# Substitutions in an antibody Fv against Mu-like prophage protein gp16

The target is Mu-like prophage protein gp16: MKSKYIKLIHIAKSQLNLDDDTYRHLLLNITKKTSTKDMTVWELEKILNNFKSKGFKVKSSKKTGKITATEPVHKKIRSLWLALADAGEIKNRSEKAINSYVKRITGVEVMDWLTKKQARVVIESLKSWQARI

The starting Fv, numbered sequentially along each of VH and VL, is: VH: DVQLQESGPSLVKPSQTLSLTCSVTGDSITDDEWSWIRKFPGNRLEYMGYVASGGFTIYNPSLKSRISITRDTSKNQYYLDLNSVTTEDTATYYCANLIRNYWGQGTLVTVSA VL: DIVLTQSPATLSVTPGNSVSLSCRASQSVSILLHWYQQKSHESPRLLIKAISTRMSGIPSRFSGSGSGTDFTLSINSVETEDFGMYFCQQGSGPLYTFGGGTKLEIK

A model of the two together, with the target as the first chain:
Amino acid sequence: MKSKYIKLIHIAKSQLNLDDDTYRHLLLNITKKTSTKDMTVWELEKILNNFKSKGFKVKSSKKTGKITATEPVHKKIRSLWLALADAGEIKNRSEKAINSYVKRITGVEVMDWLTKKQARVVIESLKSWQARI
Amino acid sequence: DVQLQESGPSLVKPSQTLSLTCSVTGDSITDDEWSWIRKFPGNRLEYMGYVASGGFTIYNPSLKSRISITRDTSKNQYYLDLNSVTTEDTATYYCANLIRNYWGQGTLVTVSA
Amino acid sequence: DIVLTQSPATLSVTPGNSVSLSCRASQSVSILLHWYQQKSHESPRLLIKAISTRMSGIPSRFSGSGSGTDFTLSINSVETEDFGMYFCQQGSGPLYTFGGGTKLEIK
């Protein structure tokens, strides 16, 4: 339960484009704590509700704590990845493998955390790879 | 017929920036991957990186803090800048499109005081 | 990124004999494994595309084989014009890489 909330709060920091100083100031003002590790579930929920009021949108799947991209650009990345896999270039179709590639191209750990600009960079790299075939 | 031609200085001093131009005729550089590759004394090849559609680039990690590949589609040229060179950057530099098997003739750049 | 290791570094052969050049990849490479020849003062020449597809104008004595991580360039009945450097190259993933090369020289 706490790990789900901590994950969502870190996603919200990125989605709301909060730098570290602004982020920690918000945590301090809401909970009097600067680290999510030290918080109760209730404190974490309070922070998350604050971020939702600031425009954070949870795009969860069927189960709580799972955040998957539904953006058209993320769907395009998956489509190109699977096309390369269907062509025999890629053996591993998993999200983990996609995230490893995303990290190589952009430095971002998870596809769901890409900005639209970064996602387009990944798309261009996959198109370039596909053209090699 | 497609031709790739490297141009630039043949001698560069240590700590300076090595700057080369690849002029492409017979095909447009707007699509595909347009690469820089170098051959060291001792005949080892190193892939340096490419520029592609929209100016997207991929670089060899061993060079990532020093290398920049850019293009000017209106001139149909793309460029290599390699910063802070040392004598170990002495090599023959090639521009290439590996998908279509286009290669320039290569240009020797010597890094020496 | 994928490291290609070629062996041997130098291969001395009498013309008329056959040779095999090895290329080993640090991880699996699909079909995007190619072989180049480079003679002194020339640009690299593509010999074999996609593991085994010989380019137009390349003599039939050249052949490529392999899969996964292990690839071979074979030259049957080496001719004097064949001496020079040989490189494998892969295009799987974001970055192209070359092998370290094998020098084919007269014995």

Every structure and binding outcome described here is computed rather than measured.

Trial 1. Changing VH glutamate 33 to proline and VL serine 28 to glutamate is predicted to lower binding. In CDR-H1, Glu33 forms a salt bridge with target Arg132 and lies against target Ser128, while VL Ser28 only grazes target Lys91. The variant cannot be placed reliably on the target. Losing the salt bridge is a plausible cause, though either substitution could be responsible.

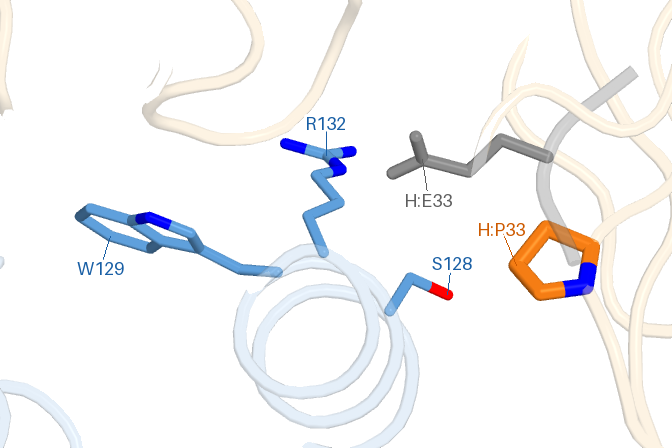
VH glutamate 33 to proline near target Ser128, Trp129 and Arg132, with the old side chain gray, the new one orange and target residues blue. In every panel, a dashed line is a polar contact in that particular model; the description keeps to bonds found in a majority of the models.

Trial 2. One would expect the variant with VL leucine 32 to tyrosine and VL glycine 93 to methionine to bind far more weakly than the starting design. Leu32 in CDR-L1 rests against target Glu89 and Arg132, and the Gly93 backbone in CDR-L3 hydrogen-bonds to that arginine. No dependable binding mode emerges, perhaps because the larger side chains crowd this site.

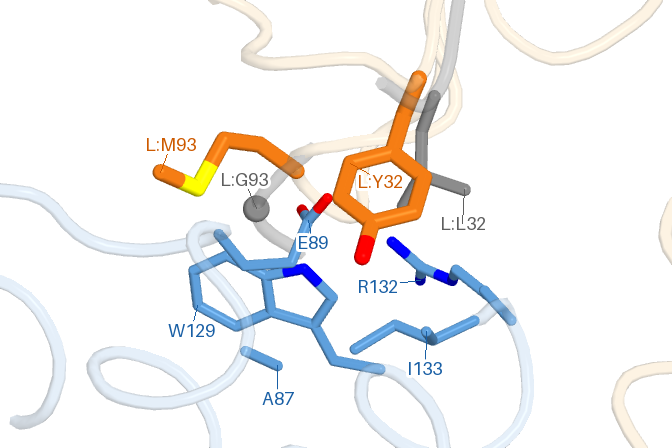
VL leucine 32 to tyrosine and glycine 93 to methionine, overlaid on the earlier pose near target Glu89, Trp129 and Arg132.

Trial 3. Between the starting design and the variant with VL serine 30 to glycine and VL leucine 95 to glycine, the better predicted binder is the variant. Position 30 gives up its hydrogen bond to target Glu89, but VL Ile31 now meets that residue and bonds to it through the backbone. Position 95 makes little contact before or after. VH Tyr50 replaces VL Tyr96 in hydrogen-bonding to target Arg132. The glycines may let the loops settle differently, and both are kept.

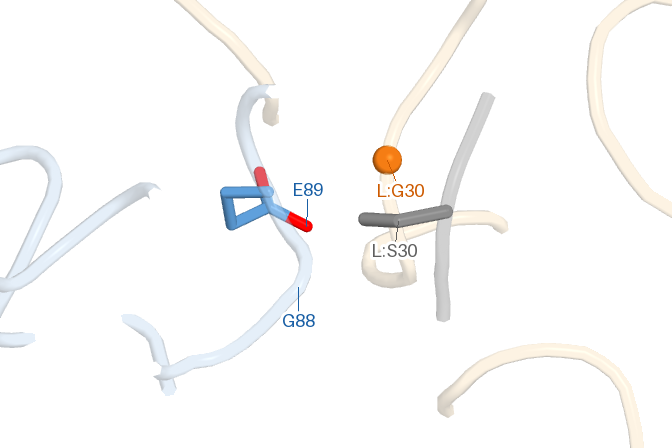
VL serine 30 to glycine beside target Gly88 and Glu89.

Trial 4. Introducing VH alanine 52 to valine and VL glycine 91 to alanine is predicted to raise binding over the best design so far. In CDR-H2, Val52 brushes target Glu124 as well as Ser128, while VL Ala91 preserves the backbone hydrogen bond to target Arg132. VL Tyr96 regains its bond to that arginine, and VH Ile58 reaches target Ile105. Slightly fuller packing may explain the gain, and both substitutions carry forward.

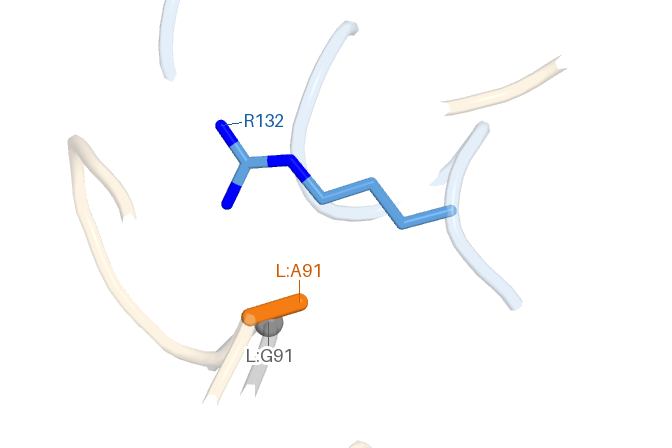
VL glycine 91 to alanine beside target Arg132.

Trial 5. With VL glycine 95 to aspartate, one would expect tighter binding than with the best design so far. The glycine hardly reaches the target, whereas aspartate forms a salt bridge with target Arg104, and the VH Tyr59 backbone gains a hydrogen bond to the same arginine. Pairing these charges apparently outweighs a lost backbone bond from VL Pro94 to target Arg132. Asp95 is kept.

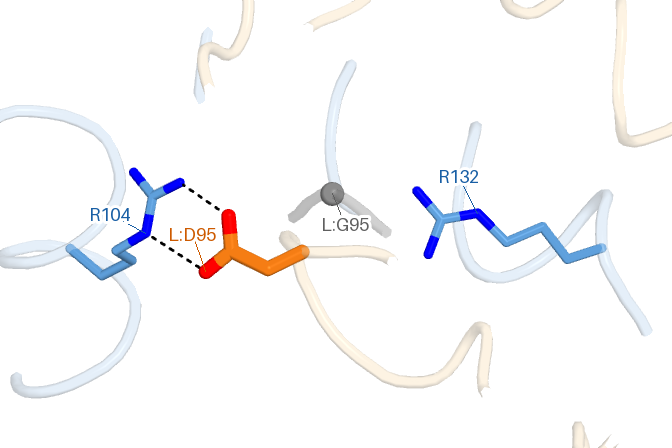
VL glycine 95 to aspartate with target Arg104 and Arg132.

Trial 6. Of the best design so far and the variant with VL serine 28 to arginine and VL glycine 93 to asparagine, the former is the better predicted binder by far. Arg28 trades a hydrogen bond to target Lys91 for bonds to the backbone of target Gly88 and Glu89. Asn93 still bonds to target Arg132, but VH Tyr59 loses its bond to target Arg104. The contacts hardly explain so large a drop. As in trial 2, position 93 may need glycine, though it never changes alone.

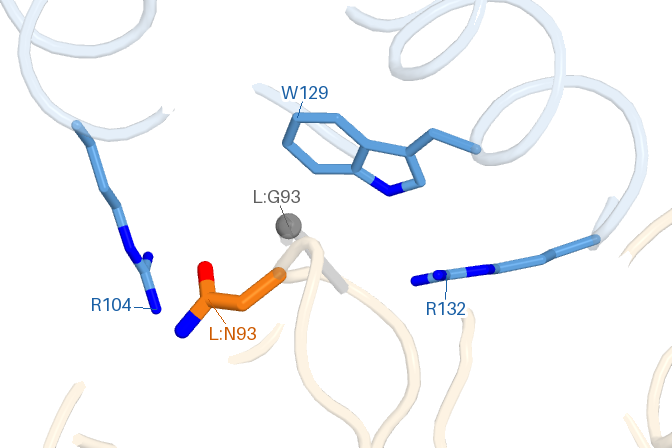
VL glycine 93 to asparagine among target Arg104, Trp129 and Arg132.

Trial 7. Changing VH threonine 57 to glutamine should, by prediction, leave binding about intact. Neither side chain at this CDR-H2 position makes lasting contact with the target, which probably explains the indifference. Thr57 stays.

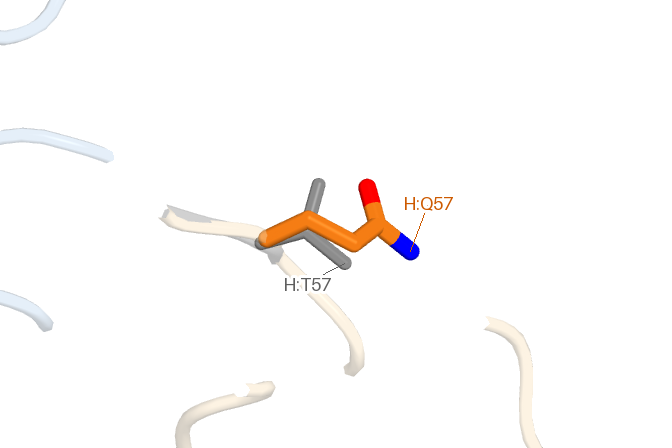
VH threonine 57 to glutamine, with no target residue near enough to draw.

Trial 8. One would expect the VL aspartate 95 to leucine variant to bind much more weakly than the best design so far. Restoring the original leucine removes the salt bridge to target Arg104, and VH Tyr50 and Tyr59 lose their hydrogen bonds to target Arg132 and Arg104, respectively. VL Asp1 pairs with Arg104 instead, apparently a poor replacement. Together with trial 5, this argues for a negative charge at position 95.

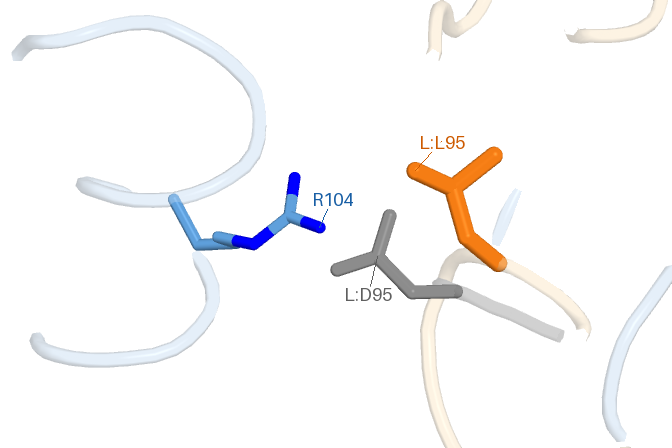
VL aspartate 95 to leucine beside target Arg104.

Trial 9. Between the best design so far and the VL glycine 30 to alanine variant, neither is the clearly better predicted binder. The added methyl group turns a glancing contact into packing against target Glu89, and VL Ile31 and Ser92 gain contacts with target Ile133 and Trp129. Extra contact here seems to add little, and Gly30 remains.

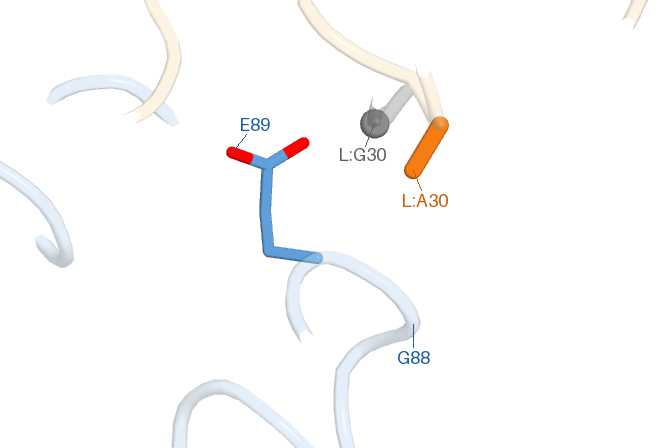
VL glycine 30 to alanine beside target Gly88 and Glu89.

Trial 10. Introducing VL proline 94 to asparagine is predicted to lower binding sharply. The proline ring nestles against target Tyr101, Arg104 and Ile105. Asparagine gains a hydrogen bond to Arg104 but loses the contact with Tyr101, and the VH Tyr59 bond to Arg104 disappears. A polar, more flexible residue probably suits this largely nonpolar patch less well.

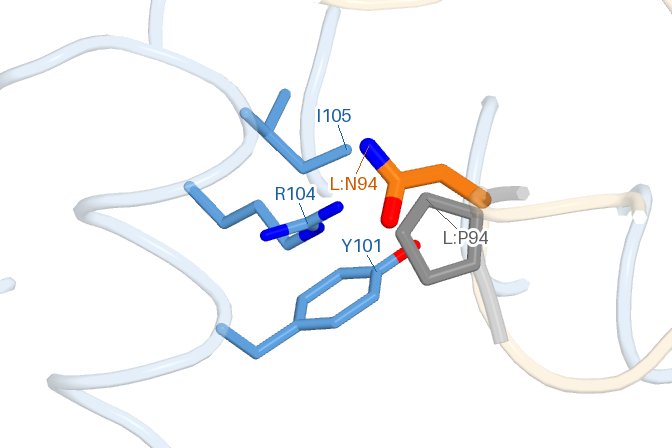
VL proline 94 to asparagine against target Tyr101, Arg104 and Ile105.

Trial 11. The variant with VL serine 92 to lysine and VL proline 94 to phenylalanine would be expected to bind far more weakly than the best design so far. Lys92 lies against target Trp129 but lacks serine's hydrogen bond to target Glu89. Phe94 touches the same residues as proline, yet VH Tyr59 again loses its bond to target Arg104. Proline's control of loop shape may matter, although the lysine could also be to blame.

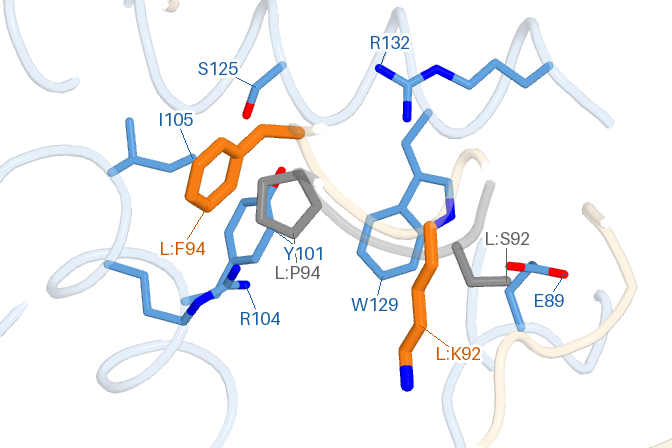
VL serine 92 to lysine and proline 94 to phenylalanine near target Glu89, Tyr101, Arg104, Ile105 and Trp129.

Trial 12. Of the best design so far and the variant with VH valine 52 to proline and VH phenylalanine 56 to leucine, the predictions strongly favor the former. In CDR-H2, Phe56 spreads across target Lys117, Arg120, Val121 and Glu124, whereas leucine retains only Arg120. Pro52 also lacks valine's close fit against Glu124. Both substitutions thin the packing on this helical surface, which likely explains the loss.

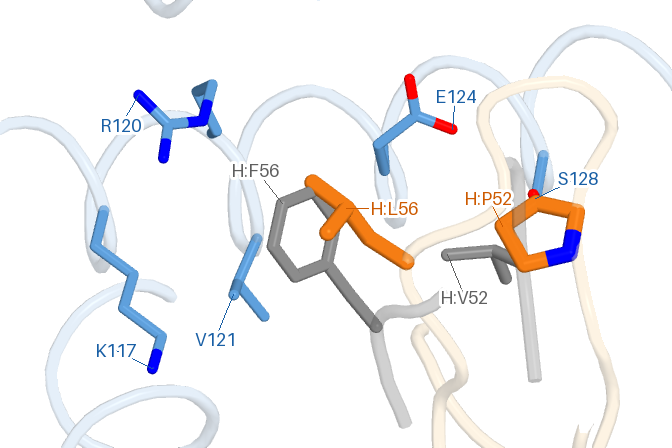
VH valine 52 to proline and phenylalanine 56 to leucine near target Lys117, Arg120, Val121, Glu124 and Ser128.

Trial 13. Changing VH serine 53 to tyrosine is predicted to lower binding. Serine only skims target Glu124, while tyrosine presses against it. However, VH Val52 loses its contact with Glu124, and VH Phe56 its contact with target Arg120. The large ring seems to gain its place at its neighbors' expense.

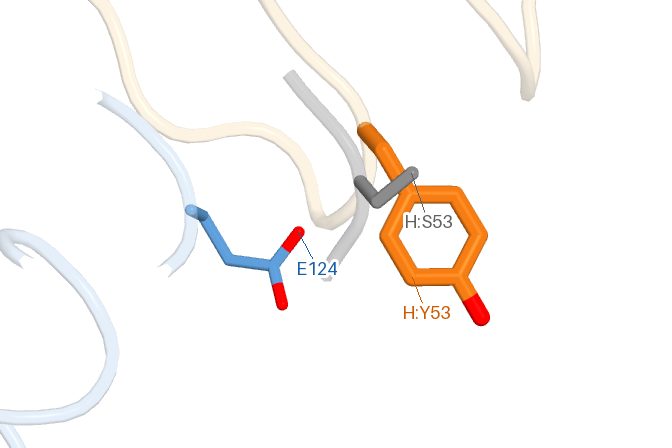
VH serine 53 to tyrosine beside target Glu124.

Trial 14. One would expect the variant with VH serine 53 to aspartate and VH phenylalanine 56 to leucine to bind much more weakly than the best design so far. The Fv shifts on the target, and Leu56 holds only target Val121 and Glu124. Asp53 makes little contact but brings a negative charge near Glu124. Repulsion and reduced packing could both contribute.

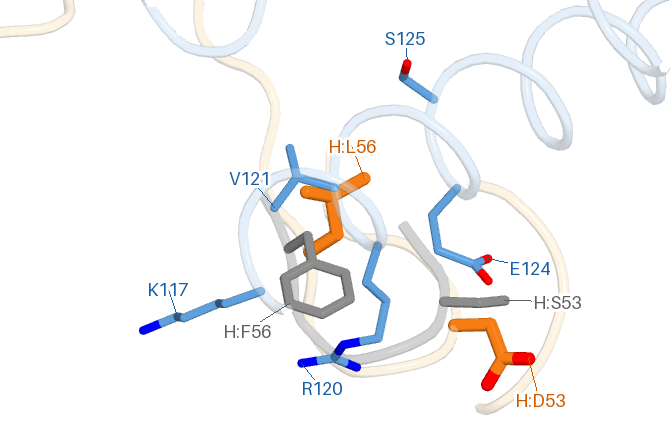
VH serine 53 to aspartate and phenylalanine 56 to leucine near target Lys117, Arg120, Val121, Glu124 and Ser125.

Trial 15. Between the best design so far and the variant with VL glycine 30 to arginine and VL tyrosine 96 to lysine, the predictions show no clear preference. Arg30 hydrogen-bonds to the backbone of target Gly88 and lies against target Glu89. Lys96 replaces tyrosine's hydrogen bond to target Arg132 with a nearby like charge. The effects may cancel, or both may be small. Neither substitution is kept.

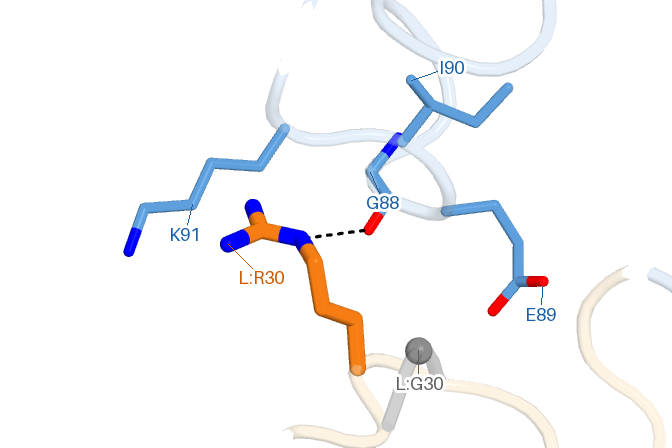
VL glycine 30 to arginine near target Gly88, Glu89, Ile90 and Lys91.

Trial 16. Introducing VL tyrosine 96 to serine is predicted to raise binding. Tyrosine lies against target Arg132 and hydrogen-bonds to it, whereas serine makes no lasting target contact. VL Ser92 gains contact with target Trp129, but so it does in less successful variants. The contacts do not explain the gain, though relief of crowding is possible. Ser96 carries forward.

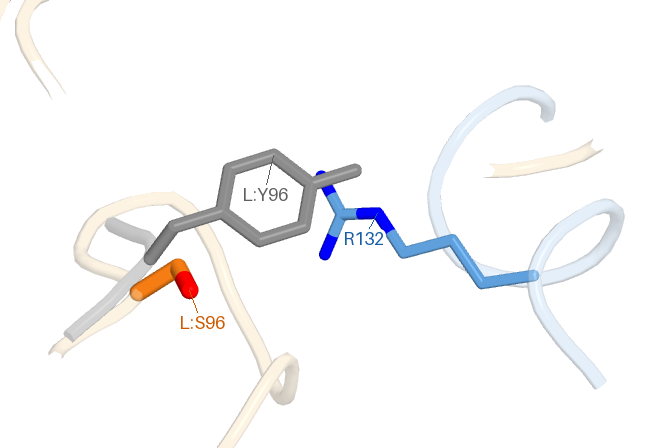
VL tyrosine 96 to serine beside target Arg132.

Trial 17. One would expect the VH valine 52 to alanine variant to bind more weakly than the best design so far. Valine now fits against target Glu124 and Ser128, while alanine holds neither, and VH Phe56 slips from target Arg120 toward Ser125. This reversal isolates one substitution from trial 4 and suggests that valine's branched side chain fills useful space. Val52 stays.

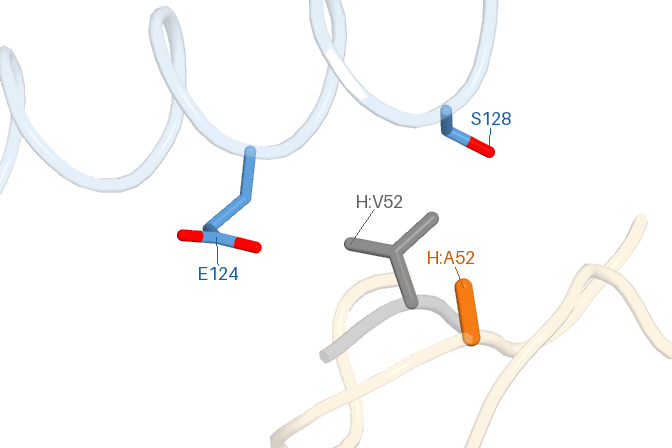
VH valine 52 to alanine near target Glu124 and Ser128.

The best design overall comes from trial 16 and is predicted to bind far better than the starting Fv, with a confidently modelled interface. It carries VH Val52 and VL Gly30, Ala91, Asp95 and Ser96: VH: DVQLQESGPSLVKPSQTLSLTCSVTGDSITDDEWSWIRKFPGNRLEYMGYVVSGGFTIYNPSLKSRISITRDTSKNQYYLDLNSVTTEDTATYYCANLIRNYWGQGTLVTVSA VL: DIVLTQSPATLSVTPGNSVSLSCRASQSVGILLHWYQQKSHESPRLLIKAISTRMSGIPSRFSGSGSGTDFTLSINSVETEDFGMYFCQQASGPDSTFGGGTKLEIK

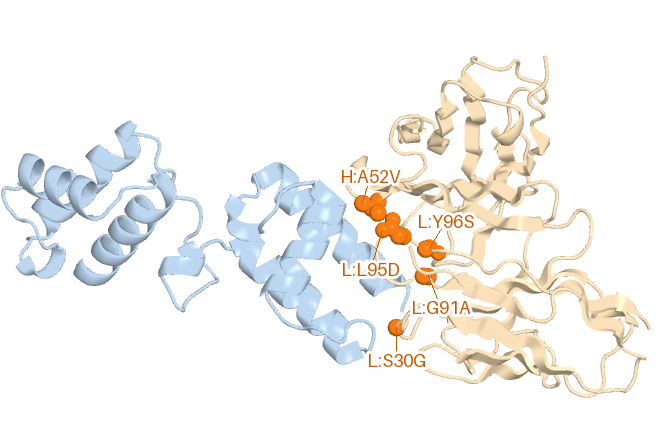
The final complex, with the target pale blue, the Fv pale orange and side chains that differ from the start as orange spheres.

The predictions favor a binder that gives two target arginines acidic partners. VH Glu33 pairs with Arg132, which also receives hydrogen bonds from VH Tyr50 and the backbone of VL Ala91 and Gly93. VL Asp95 pairs with Arg104, supported by the VH Tyr59 backbone. Target Glu89 is held by VL Ile31, Leu32 and the hydroxyl of Ser92.

Around these polar contacts, the predictions favor closely fitting nonpolar groups: proline at VL 94 against target Tyr101 and Ile105, valine at VH 52 against target Glu124 and Ser128, and probably an aromatic ring at VH 56 over target Arg120 and Val121. Small serine is preferred to tyrosine at VL 96 and VH 53, while VL 30 and VH 57 tolerate the changes tried there alone.

They disfavor removing the charge at VL 95 or replacing VL Pro94 and, on evidence from paired substitutions only, replacing VH Glu33 or Phe56 or enlarging VL Leu32 or Gly93. A new contact is of little predicted value if it disturbs those already in place.